Fitting an antibody to the epsilon subunit of ATP synthase

The binder, an antibody Fv, covers a patch of beta strands on the F0F1 ATP synthase epsilon subunit, together with a neighbouring turn and a partly helical stretch near the C-terminus. This surface mixes hydrophobic and aromatic side chains with several charged ones.

Target sequence: MKIKIVTPYKIVEFNNAKLIVFKTVEGEMGVLDKRAPIITKLAISDVRIQTEEGEEKLKVIDGFLHCDGNSNVVILTEEVGKPEEFDPHKFRKEE

Starting design: VH: QVQLVQSGAEVKKPGASVKVSCKASGYTSTIYLLSWVRQAPGQGLEWMGWILVGSGITSYNQKLQGRVTMTTDTSTSTAYMELRSLRSDDTAVYYCARGRRDDRASFYYWGQGTLVTVSS VL: DIVMTQSPDSLAVSLGERATINCKSSQSLLSYLPKRNLLTWYQQKPGQPPKLLIYWGSRRASGVPDRFSGSGSGTDFTLTISSLQAEDVAVYYCQSSKNFRVTFGQGTKLEIK

This is the structural model for those sequences.
């Protein structure tokens, strides 16, 4: 499964992902494989991506996720980075 | 060099629809944002929306709510903007525009523009 | 939505003199990682599409003369033409792309005095 995280100024890629877990405005969701195509709105949250080398966690700031059903996932977000790079009081999800 | 070539001028009546095309050339396809921007005679620039080419994610200007649809055909490297229920104040030059790989937020490449005239 | 306000609406400047155009956004245009000002300047001449001059608030696009410079950060930005040339007569627009939405300023018409 290929994952591309697209911001206005960069792309972060994972070419061999097995699972992506993310939070929508309606709850947490996971994509394991190329089953059903979906487009969904992302909450401000940590996305977890599992690869052969282990799990990577990235924070995203709003956006959209598109899974095409053919092992391609695209996330469009304003910001992406390691969770520790973000001020937790500045980028809190709405409750 | 990236070039954006748009379809020709159109004259429409109120209530009709228009579909403007924008063909990209100059390099292999990548993921990029393609925006549509219009400019009424003597007026400023108005952003209509964008489509993320490669995935089909869109975002539209709320003022155009329900009247605009943006699509792409990757086999021909062509994007389309359709504006429905045309009114006389939709008379404008319509541009497609896009950024670079490392800066998707700035419109480095612009189409030549397509004049759409809506006359009663 | 972010409101982009340019000042002045029109400006007349003598050849060789400095021209200054201001752009103010209703929200900070500073991205987080890396910190970038998501602010772009365009020049538009009659009958032509806009031409990108400055991106990220201060970076000059390829082929843009060095008399054009951008400055500012956050909400307040300035386009400066250090020595006005006749070919600089145009309308100038600032643009935000913050929040996945594009907003243009209303434009500033620059003329020779």
């Amino acid at each position: 499964m290929k994952i591309k995280i697209v911001t206005p100024y960069k792309i972060v890629e994972f070419n061999n992902a097995k699972l992506i877990v993310f939070k929508t405005v309606e709850g947490e969701m996971g994509v394991l494989d190329k089953r059903a195509p979906i487009i969904t709105k992302l909450a401000i949250s940590d996305v977890r991506i599992q690869t052969e080398e282990g799990e990577e966690k990235l924070k995203v700031i709003d956006g959209f996720l598109h899974c095409d059903g053919n092992s391609n996932v695209v996330i469009l977000t304003e910001e992406v980075g390691k969770p520790e790079e973000f001020d937790p009081h500045k980028f809190r999800k709405e409750e | 060099q990236v070039q954006l070539v748009q379809s020709g001028a159109e004259v429409k009546k109120p209530g009709a629809s228009v579909k403007v095309s924008c063909k990209a050339s100059g390099y292999t396809s990548t993921i990029y944002l393609l925006s549509w921007v219009r400019q009424a005679p003597g007026q400023g620039l108005e952003w209509m929306g964008w489509i993320l080419v490669g995935s089909g994610i869109t975002s539209y200007n709320q003022k155009l709510q329900g009247r605009v649809t943006m699509t792409t055909d990757t086999s021909t490297s062509t994007a389309y903007m359709e504006l429905r229920s045309l009114r006389s104040d939709d008379t404008a030059v319509y541009y497609c525009a896009r950024g670079r790989r490392d800066d998707r937020a700035s419109f480095y490449y612009w189409g030549q523009g397509t004049l759409v005239t809506v006359s009663s | 939505d972010i409101v982009m306000t340019q000042s002045p609406d029109s400006l007349a400047v003598s050849l060789g003199e400095r021209a200054t155009i201001n752009c103010k956004s209703s929200q900070s245009l500073l991205s987080y990682l890396p910190k970038r000002n998501l602010l772009t300047w365009y020049q538009q001449k009659p009958g032509q599409p806009p031409k990108l001059l400055i991106y990220w608030g201060s970076r000059r696009a390829s082929g843009v003369p060095d008399r054009f410079s951008g400055s500012g950060s956050g909400t307040d930005f300035t386009l400066t033409i250090s020595s006005l040339q006749a070919e600089d007569v145009a309308v100038y627009y600032c643009q935000s792309s913050k929040n996945f939405r594009v907003t243009f300023g209303q434009g500033t018409k620059l003329e020779i005095k």

All structures and effects on binding described here come from a model that predicts structures, and none has been measured at the bench. Residues are numbered sequentially along each chain, without an antibody numbering scheme. Binder residues carry the label VH or VL, and unlabelled residues belong to the target. Each candidate is made from, and compared with, the best design so far, called the incumbent.

Q: What happens with leucine in place of both VH Ile31 and VL Phe100?

A: The modelled interface improves, and this candidate becomes the incumbent. In CDR-H1, VH residue 31 trades contact with Val74 for Lys4 and Ile11. In CDR-L3, VL Leu100 gives up Gly63 but still lies against Leu76, Thr77 and Glu78. Elsewhere, VH Leu33 reaches Leu76 and VL Leu38 reaches Glu78. This comparison cannot divide the credit between the changes.

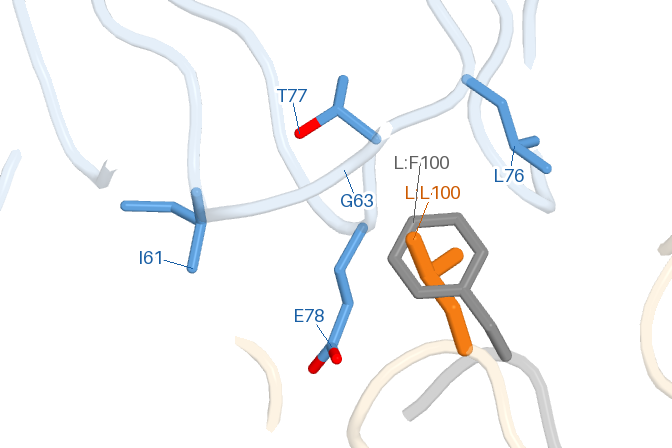
Leucine (orange) in place of VL Phe100 (gray), with target residues including Gly63, Leu76, Thr77 and Glu78 in blue. In every panel, a dashed line is a polar contact in that particular model; the text follows the consensus of the predictions, so the two can differ.

Q: How does threonine fare in place of VH Ser55, in CDR-H2?

A: It improves the modelled interface and is kept. Serine touches Val74 and has a backbone hydrogen bond to His66, whereas threonine rests against both residues without that bond. Its extra methyl group probably fits the surface between them more closely.

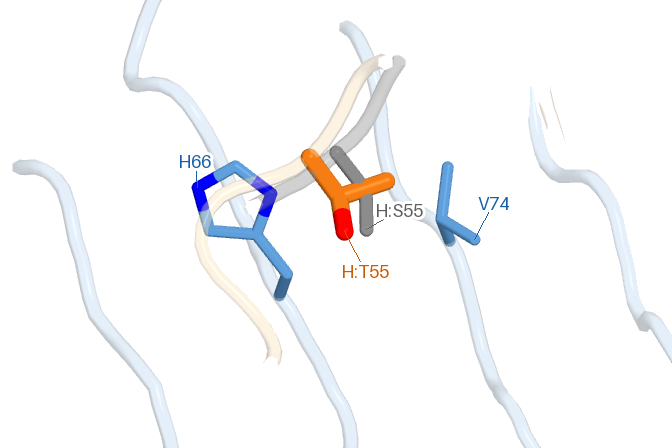
Threonine in place of VH Ser55, beside the target's His66 and Val74.

Q: What does leucine do in place of the adjacent VH Gly56?

A: The modelled interface improves, giving a new incumbent. Glycine only grazes Ile39 and His66, while leucine settles against both and makes a backbone hydrogen bond to His66. A nonpolar side chain plausibly covers surface that glycine leaves open.

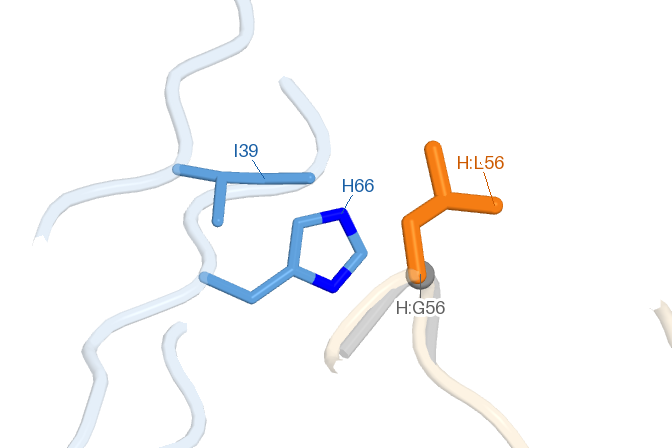
Leucine in place of VH Gly56, with the target's Ile39 and His66.

Q: What follows from arginine in place of VH Leu31, together with phenylalanine in place of VL Tyr32 in CDR-L1?

A: The modelled interface deteriorates, so the incumbent stays. Arginine retains Val6 and Ile11 but loses Lys4 and Val74, and its positive charge may sit poorly near that lysine. Phenylalanine keeps the backbone hydrogen bond to Glu79 and the contact with Lys90, adding packing against Glu79, Phe86 and Phe91. VL Leu100 loses Leu76. The contacts cast more suspicion on arginine, though neither change is isolated.

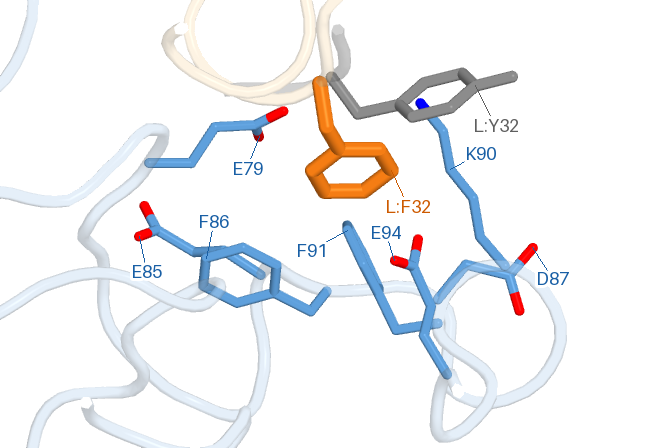
Phenylalanine in place of VL Tyr32, near the target's Glu79, Phe86, Lys90 and Phe91.

Q: How does a candidate fare with isoleucine in place of VH Leu31 and valine in place of VH Asp103, in CDR-H3?

A: Its modelled interface deteriorates, and it is set aside. Leucine spans Lys4, Val6, Ile11 and Val74, but isoleucine, branching closer to the backbone, reaches only Val74. Valine loses the aspartate's main-chain hydrogen bond with Pro8, and VH Ala105 also slips off Pro8. VL Tyr32 gains contact with Phe86 and a hydrogen bond to the Asp87 backbone, apparently without compensating. Either change could be responsible.

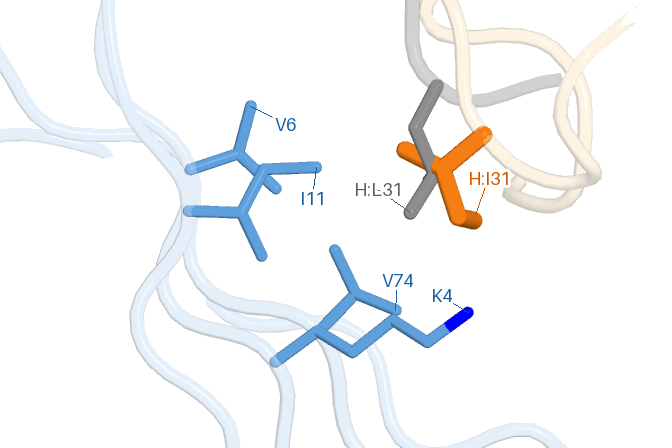
Isoleucine in place of VH Leu31, with the target's Lys4, Val6, Ile11 and Val74.

Q: What is the effect of tyrosine in place of VL Leu38, in CDR-L1?

A: The modelled interface improves, and tyrosine is carried forward. Leucine leans on Tyr9, whereas the new ring meets Pro8 and Glu78. Aromatic rings often stack well on proline, which may explain the gain. It comes despite the loss of the VH Asp103 hydrogen bond to Pro8, the VH Ala105 contact with Pro8, and a salt bridge between VL Lys98 and Glu78.

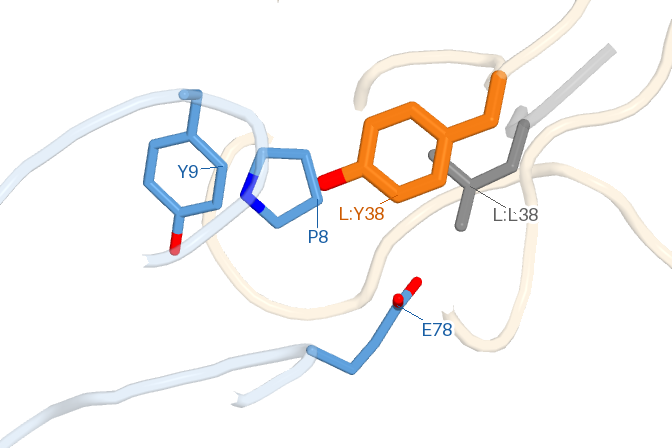
Tyrosine in place of VL Leu38, with the target's Pro8, Tyr9 and Glu78.

Q: What about arginine in place of VL Tyr32 and phenylalanine in place of VL Leu33?

A: With this pair the modelled interface deteriorates, and neither is kept. Tyrosine lies against Glu79, Phe86, Lys90 and Phe91, with hydrogen bonds to Glu79 and Asp87. Arginine merely brushes Glu79, despite their opposite charges. Phenylalanine exchanges leucine's packing on Glu79 and Phe86 for Glu85 and a backbone hydrogen bond to Glu79. VL Leu100 also loses its backbone hydrogen bond to Glu78, so the cost may extend beyond the altered loop.

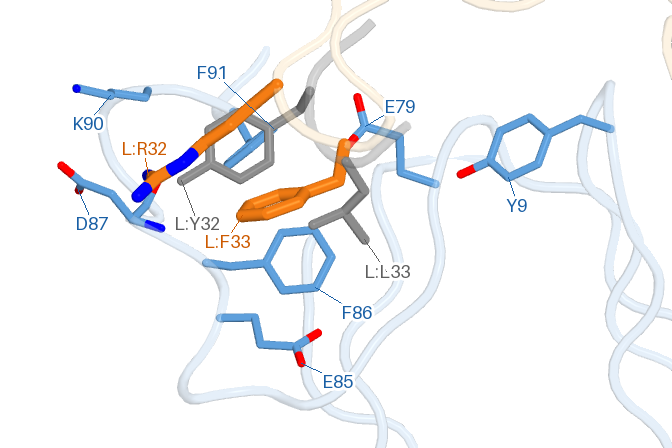
Arginine in place of VL Tyr32 and phenylalanine in place of VL Leu33, near the target's Glu79, Glu85, Phe86 and Phe91.

Q: How does serine compare in place of VH Ala105, in CDR-H3?

A: The modelled interface is essentially unchanged, and the incumbent remains. Both small residues only skim Pro8, so the added hydroxyl seems to find nothing to engage.

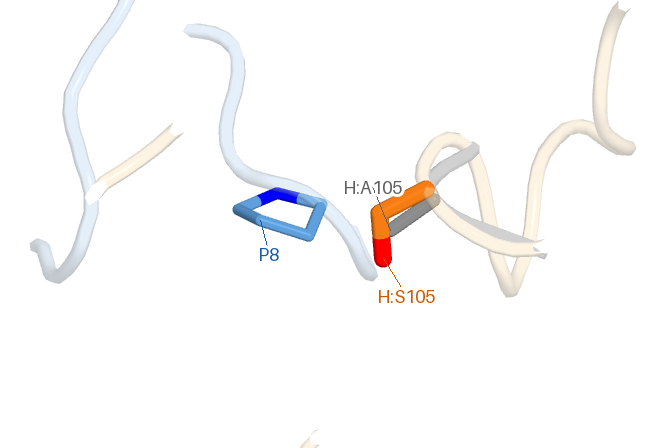
Serine in place of VH Ala105, near the target's Pro8.

Q: What results from glycine in place of VH Leu31 and leucine in place of VL Tyr32?

A: The modelled interface deteriorates, and both changes are dropped. Glycine has no side chain to cover Lys4, Val6, Ile11 and Val74, leaving just a faint contact with Val6. VL Leu32 preserves the backbone hydrogen bond to Glu79 and touches Ile61, Glu79 and Lys90, but loses Phe86, Phe91 and the bond to Asp87. Lost packing at either site could contribute.

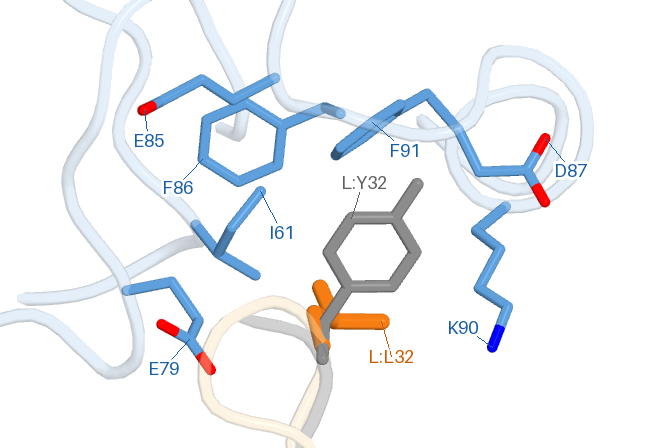
Leucine in place of VL Tyr32, near the target's Ile61, Glu79, Phe86 and Lys90.

Q: What does glutamine do in place of VL Ser31, in CDR-L1?

A: The modelled interface deteriorates sharply, so serine stays. Serine scarcely meets Glu79, and glutamine scarcely meets Glu78, yet the binder shifts on the target. VL Tyr32 loses its packing against Glu79 and Phe91, and VL Leu100 its hydrogen bond to Glu78. The longer side chain may not fit the original arrangement.

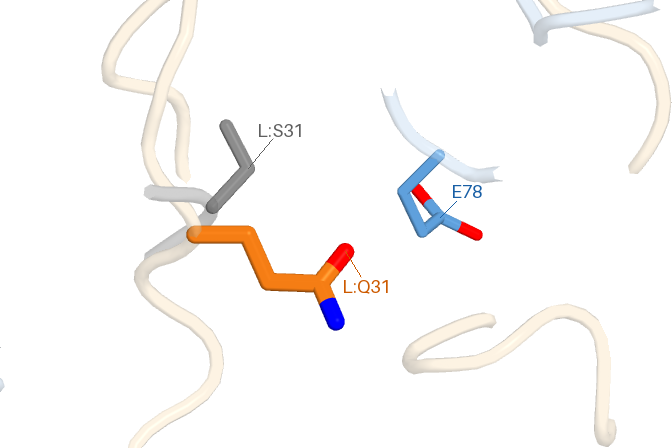
Glutamine in place of VL Ser31, near the target's Glu78, with the old binder overlaid on the new pose.

Q: How does tryptophan fare in place of VH Ile57, in CDR-H2?

A: It brings a large deterioration in the modelled interface and is discarded. Isoleucine contacts Phe64, His66 and Leu76. Tryptophan keeps Phe64 and Leu76 but loses His66, while VH Leu52 gains Leu76. The broad, rigid ring probably suits this surface less well, although the contacts alone hardly account for the size of the effect.

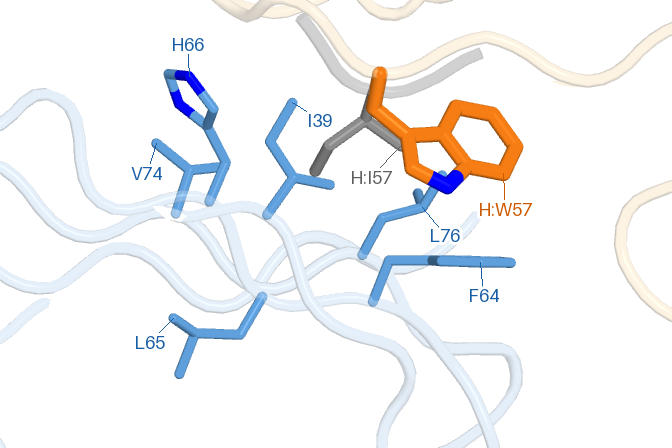
Tryptophan in place of VH Ile57, among target residues including Phe64, His66 and Leu76.

Q: What happens with tyrosine in place of VH Leu52, in the same loop?

A: The modelled interface deteriorates, leaving the incumbent as it is. Leucine is only loosely beside Val74 and Leu76, while tyrosine presses against Val6 and Leu76. However, VH Leu31 loses Val6 and Ile11, and VL Leu100 loses Leu76. The ring appears to compete for surface that other binder residues already cover.

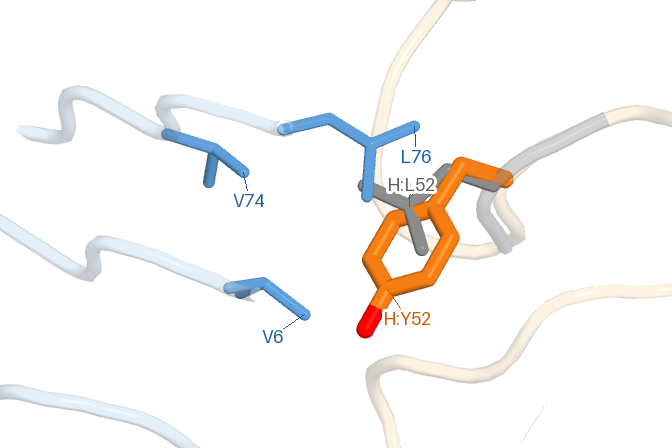
Tyrosine in place of VH Leu52, with the target's Val6, Val74 and Leu76.

Q: What is the effect of phenylalanine in place of VL Leu100, restoring the starting residue?

A: The modelled interface deteriorates, and leucine is retained. Both side chains contact Pro8, Leu76, Thr77 and Glu78, but phenylalanine lacks the backbone hydrogen bond to Glu78. Leucine's smaller bulk may let the main chain approach more closely. Because this change comes alone, it shows a preference for leucine here, at least in the current design.

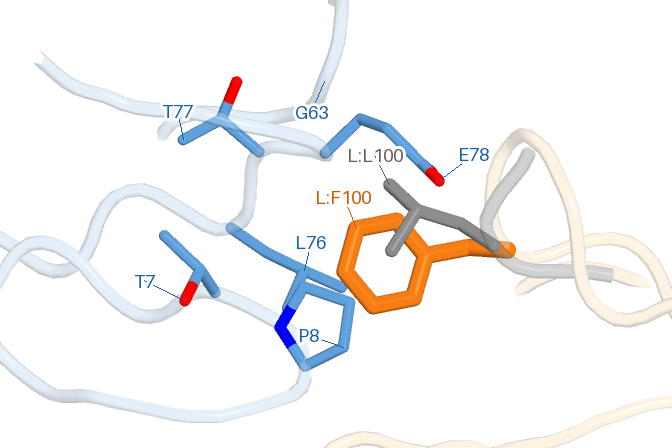
Phenylalanine in place of VL Leu100, beside the target's Pro8, Leu76, Thr77 and Glu78.

Q: What about leucine in place of VH Asp102, in CDR-H3?

A: The modelled interface deteriorates greatly, and the change is dropped. Either residue makes only glancing contact with Pro8 and Tyr9, but with leucine, VL Tyr38 loses Pro8. Aspartate might help shape the loop; the direct contacts do not explain the result.

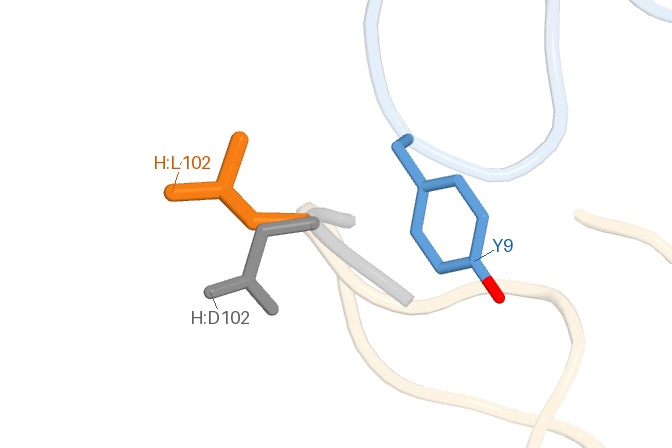
Leucine in place of VH Asp102, near the target's Tyr9.

Q: What follows from tryptophan in place of VH Thr58, in CDR-H2, and proline in place of VL Tyr38?

A: Together they make the modelled interface deteriorate, so the incumbent stands. VH residue 58 hardly reaches Phe64 in either form. Proline gives up tyrosine's contacts with Pro8 and Glu78 and only grazes Tyr9. VL Tyr32 loses some packing and VL Leu100 its hydrogen bond, although VL Lys98 regains the salt bridge to Glu78. Proline, which constrains the backbone, is the likelier cause but is not tested alone.

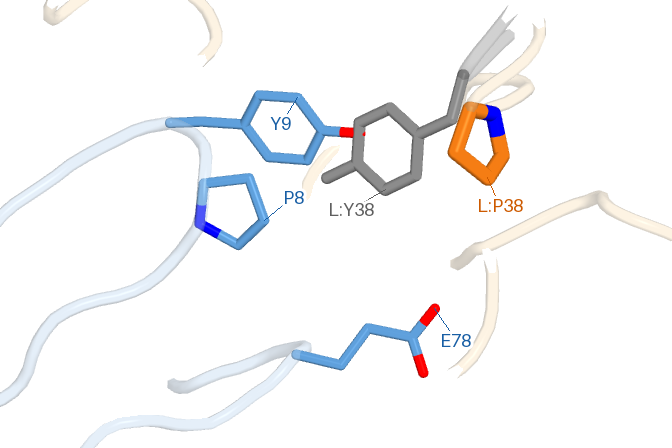
Proline in place of VL Tyr38, with the target's Pro8, Tyr9 and Glu78.

Q: How does a candidate fare with lysine in place of VH Leu31 and glutamate in place of VH Asp103?

A: Its modelled interface deteriorates, and it is not adopted. Lysine touches Lys4 and Ile11 but loses Val6 and Val74, while glutamate, like aspartate, stays at the fringe of Pro8. VL Leu100 again loses its hydrogen bond to Glu78. A charge on this largely hydrophobic patch may be unfavorable, though the paired change prevents a firm assignment.

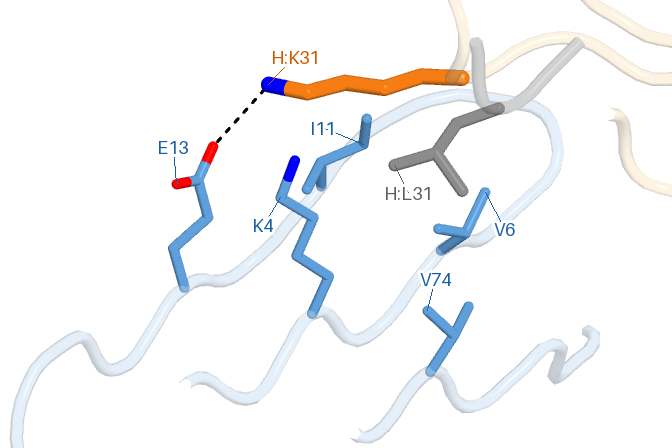
Lysine in place of VH Leu31, near the target's Lys4, Val6, Ile11 and Val74.

Q: What does asparagine do in place of VL Tyr32?

A: The modelled interface holds about level, and the incumbent stays. Asparagine keeps the backbone hydrogen bond to Glu79 but loses the bond to Asp87 and the packing against Glu79, Phe86, Lys90 and Phe91. At Pro8, VH Asp103 regains its hydrogen bond as VL Tyr38 loses contact. The VL Tyr32 ring therefore seems dispensable, which hints that the earlier paired candidates suffer more from losing VH Leu31 than from losing this tyrosine.

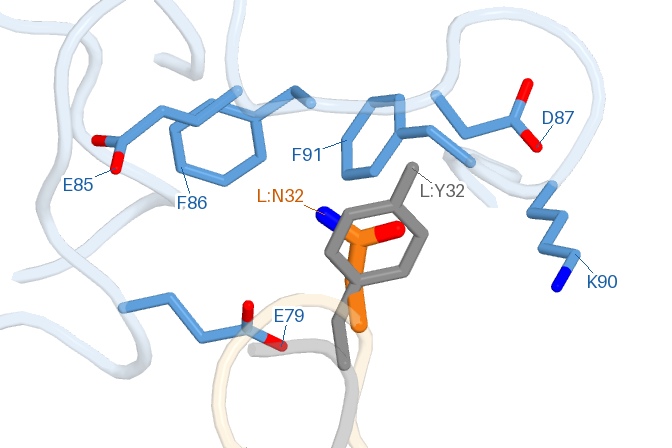
Asparagine in place of VL Tyr32, near the target's Glu79, Phe86, Asp87, Lys90 and Phe91.

The best design overall is the incumbent that carries VH Leu31, VH Thr55, VH Leu56, VL Tyr38 and VL Leu100. Its modelled interface is greatly improved over the start and is predicted with confidence.

Final design: VH: QVQLVQSGAEVKKPGASVKVSCKASGYTSTLYLLSWVRQAPGQGLEWMGWILVGTLITSYNQKLQGRVTMTTDTSTSTAYMELRSLRSDDTAVYYCARGRRDDRASFYYWGQGTLVTVSS VL: DIVMTQSPDSLAVSLGERATINCKSSQSLLSYLPKRNYLTWYQQKPGQPPKLLIYWGSRRASGVPDRFSGSGSGTDFTLTISSLQAEDVAVYYCQSSKNLRVTFGQGTKLEIK

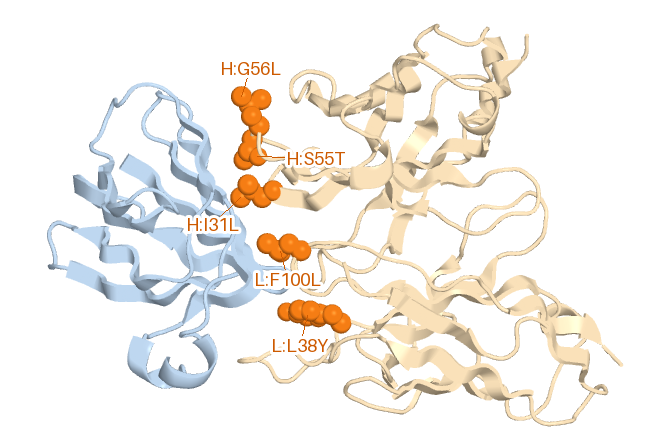
The final complex, with the target in pale blue, the binder in pale orange and side chains that differ from the start as orange spheres.

On this target, the predictions favor moderately sized, mostly nonpolar side chains across the strands. VH Leu31 covers Lys4, Val6, Ile11 and Val74, while VH Thr55, VH Leu56 and VH Ile57 gather around His66. Between Pro8 and Glu78 they favor an aromatic VL Tyr38 and an aliphatic VL Leu100. Backbone hydrogen bonds to Glu78 and Glu79 appear worth preserving, and at VL position 32 the backbone may matter more than the ring. VH Trp50, against Phe64 and Leu76, and VH Arg104, against Val6, Pro8 and Ile11, also carry the modelled interface, although no candidate varies them.

The predictions argue against the bulky aromatics tried at VH positions 52 and 57 and VL position 100. Every candidate that replaces VH Leu31 also fares worse, though always with another change present. Finally, they favor keeping the small VL Ser31 and the acidic VH Asp102, where the replacements tried carry a large predicted cost even though these residues hardly meet the target.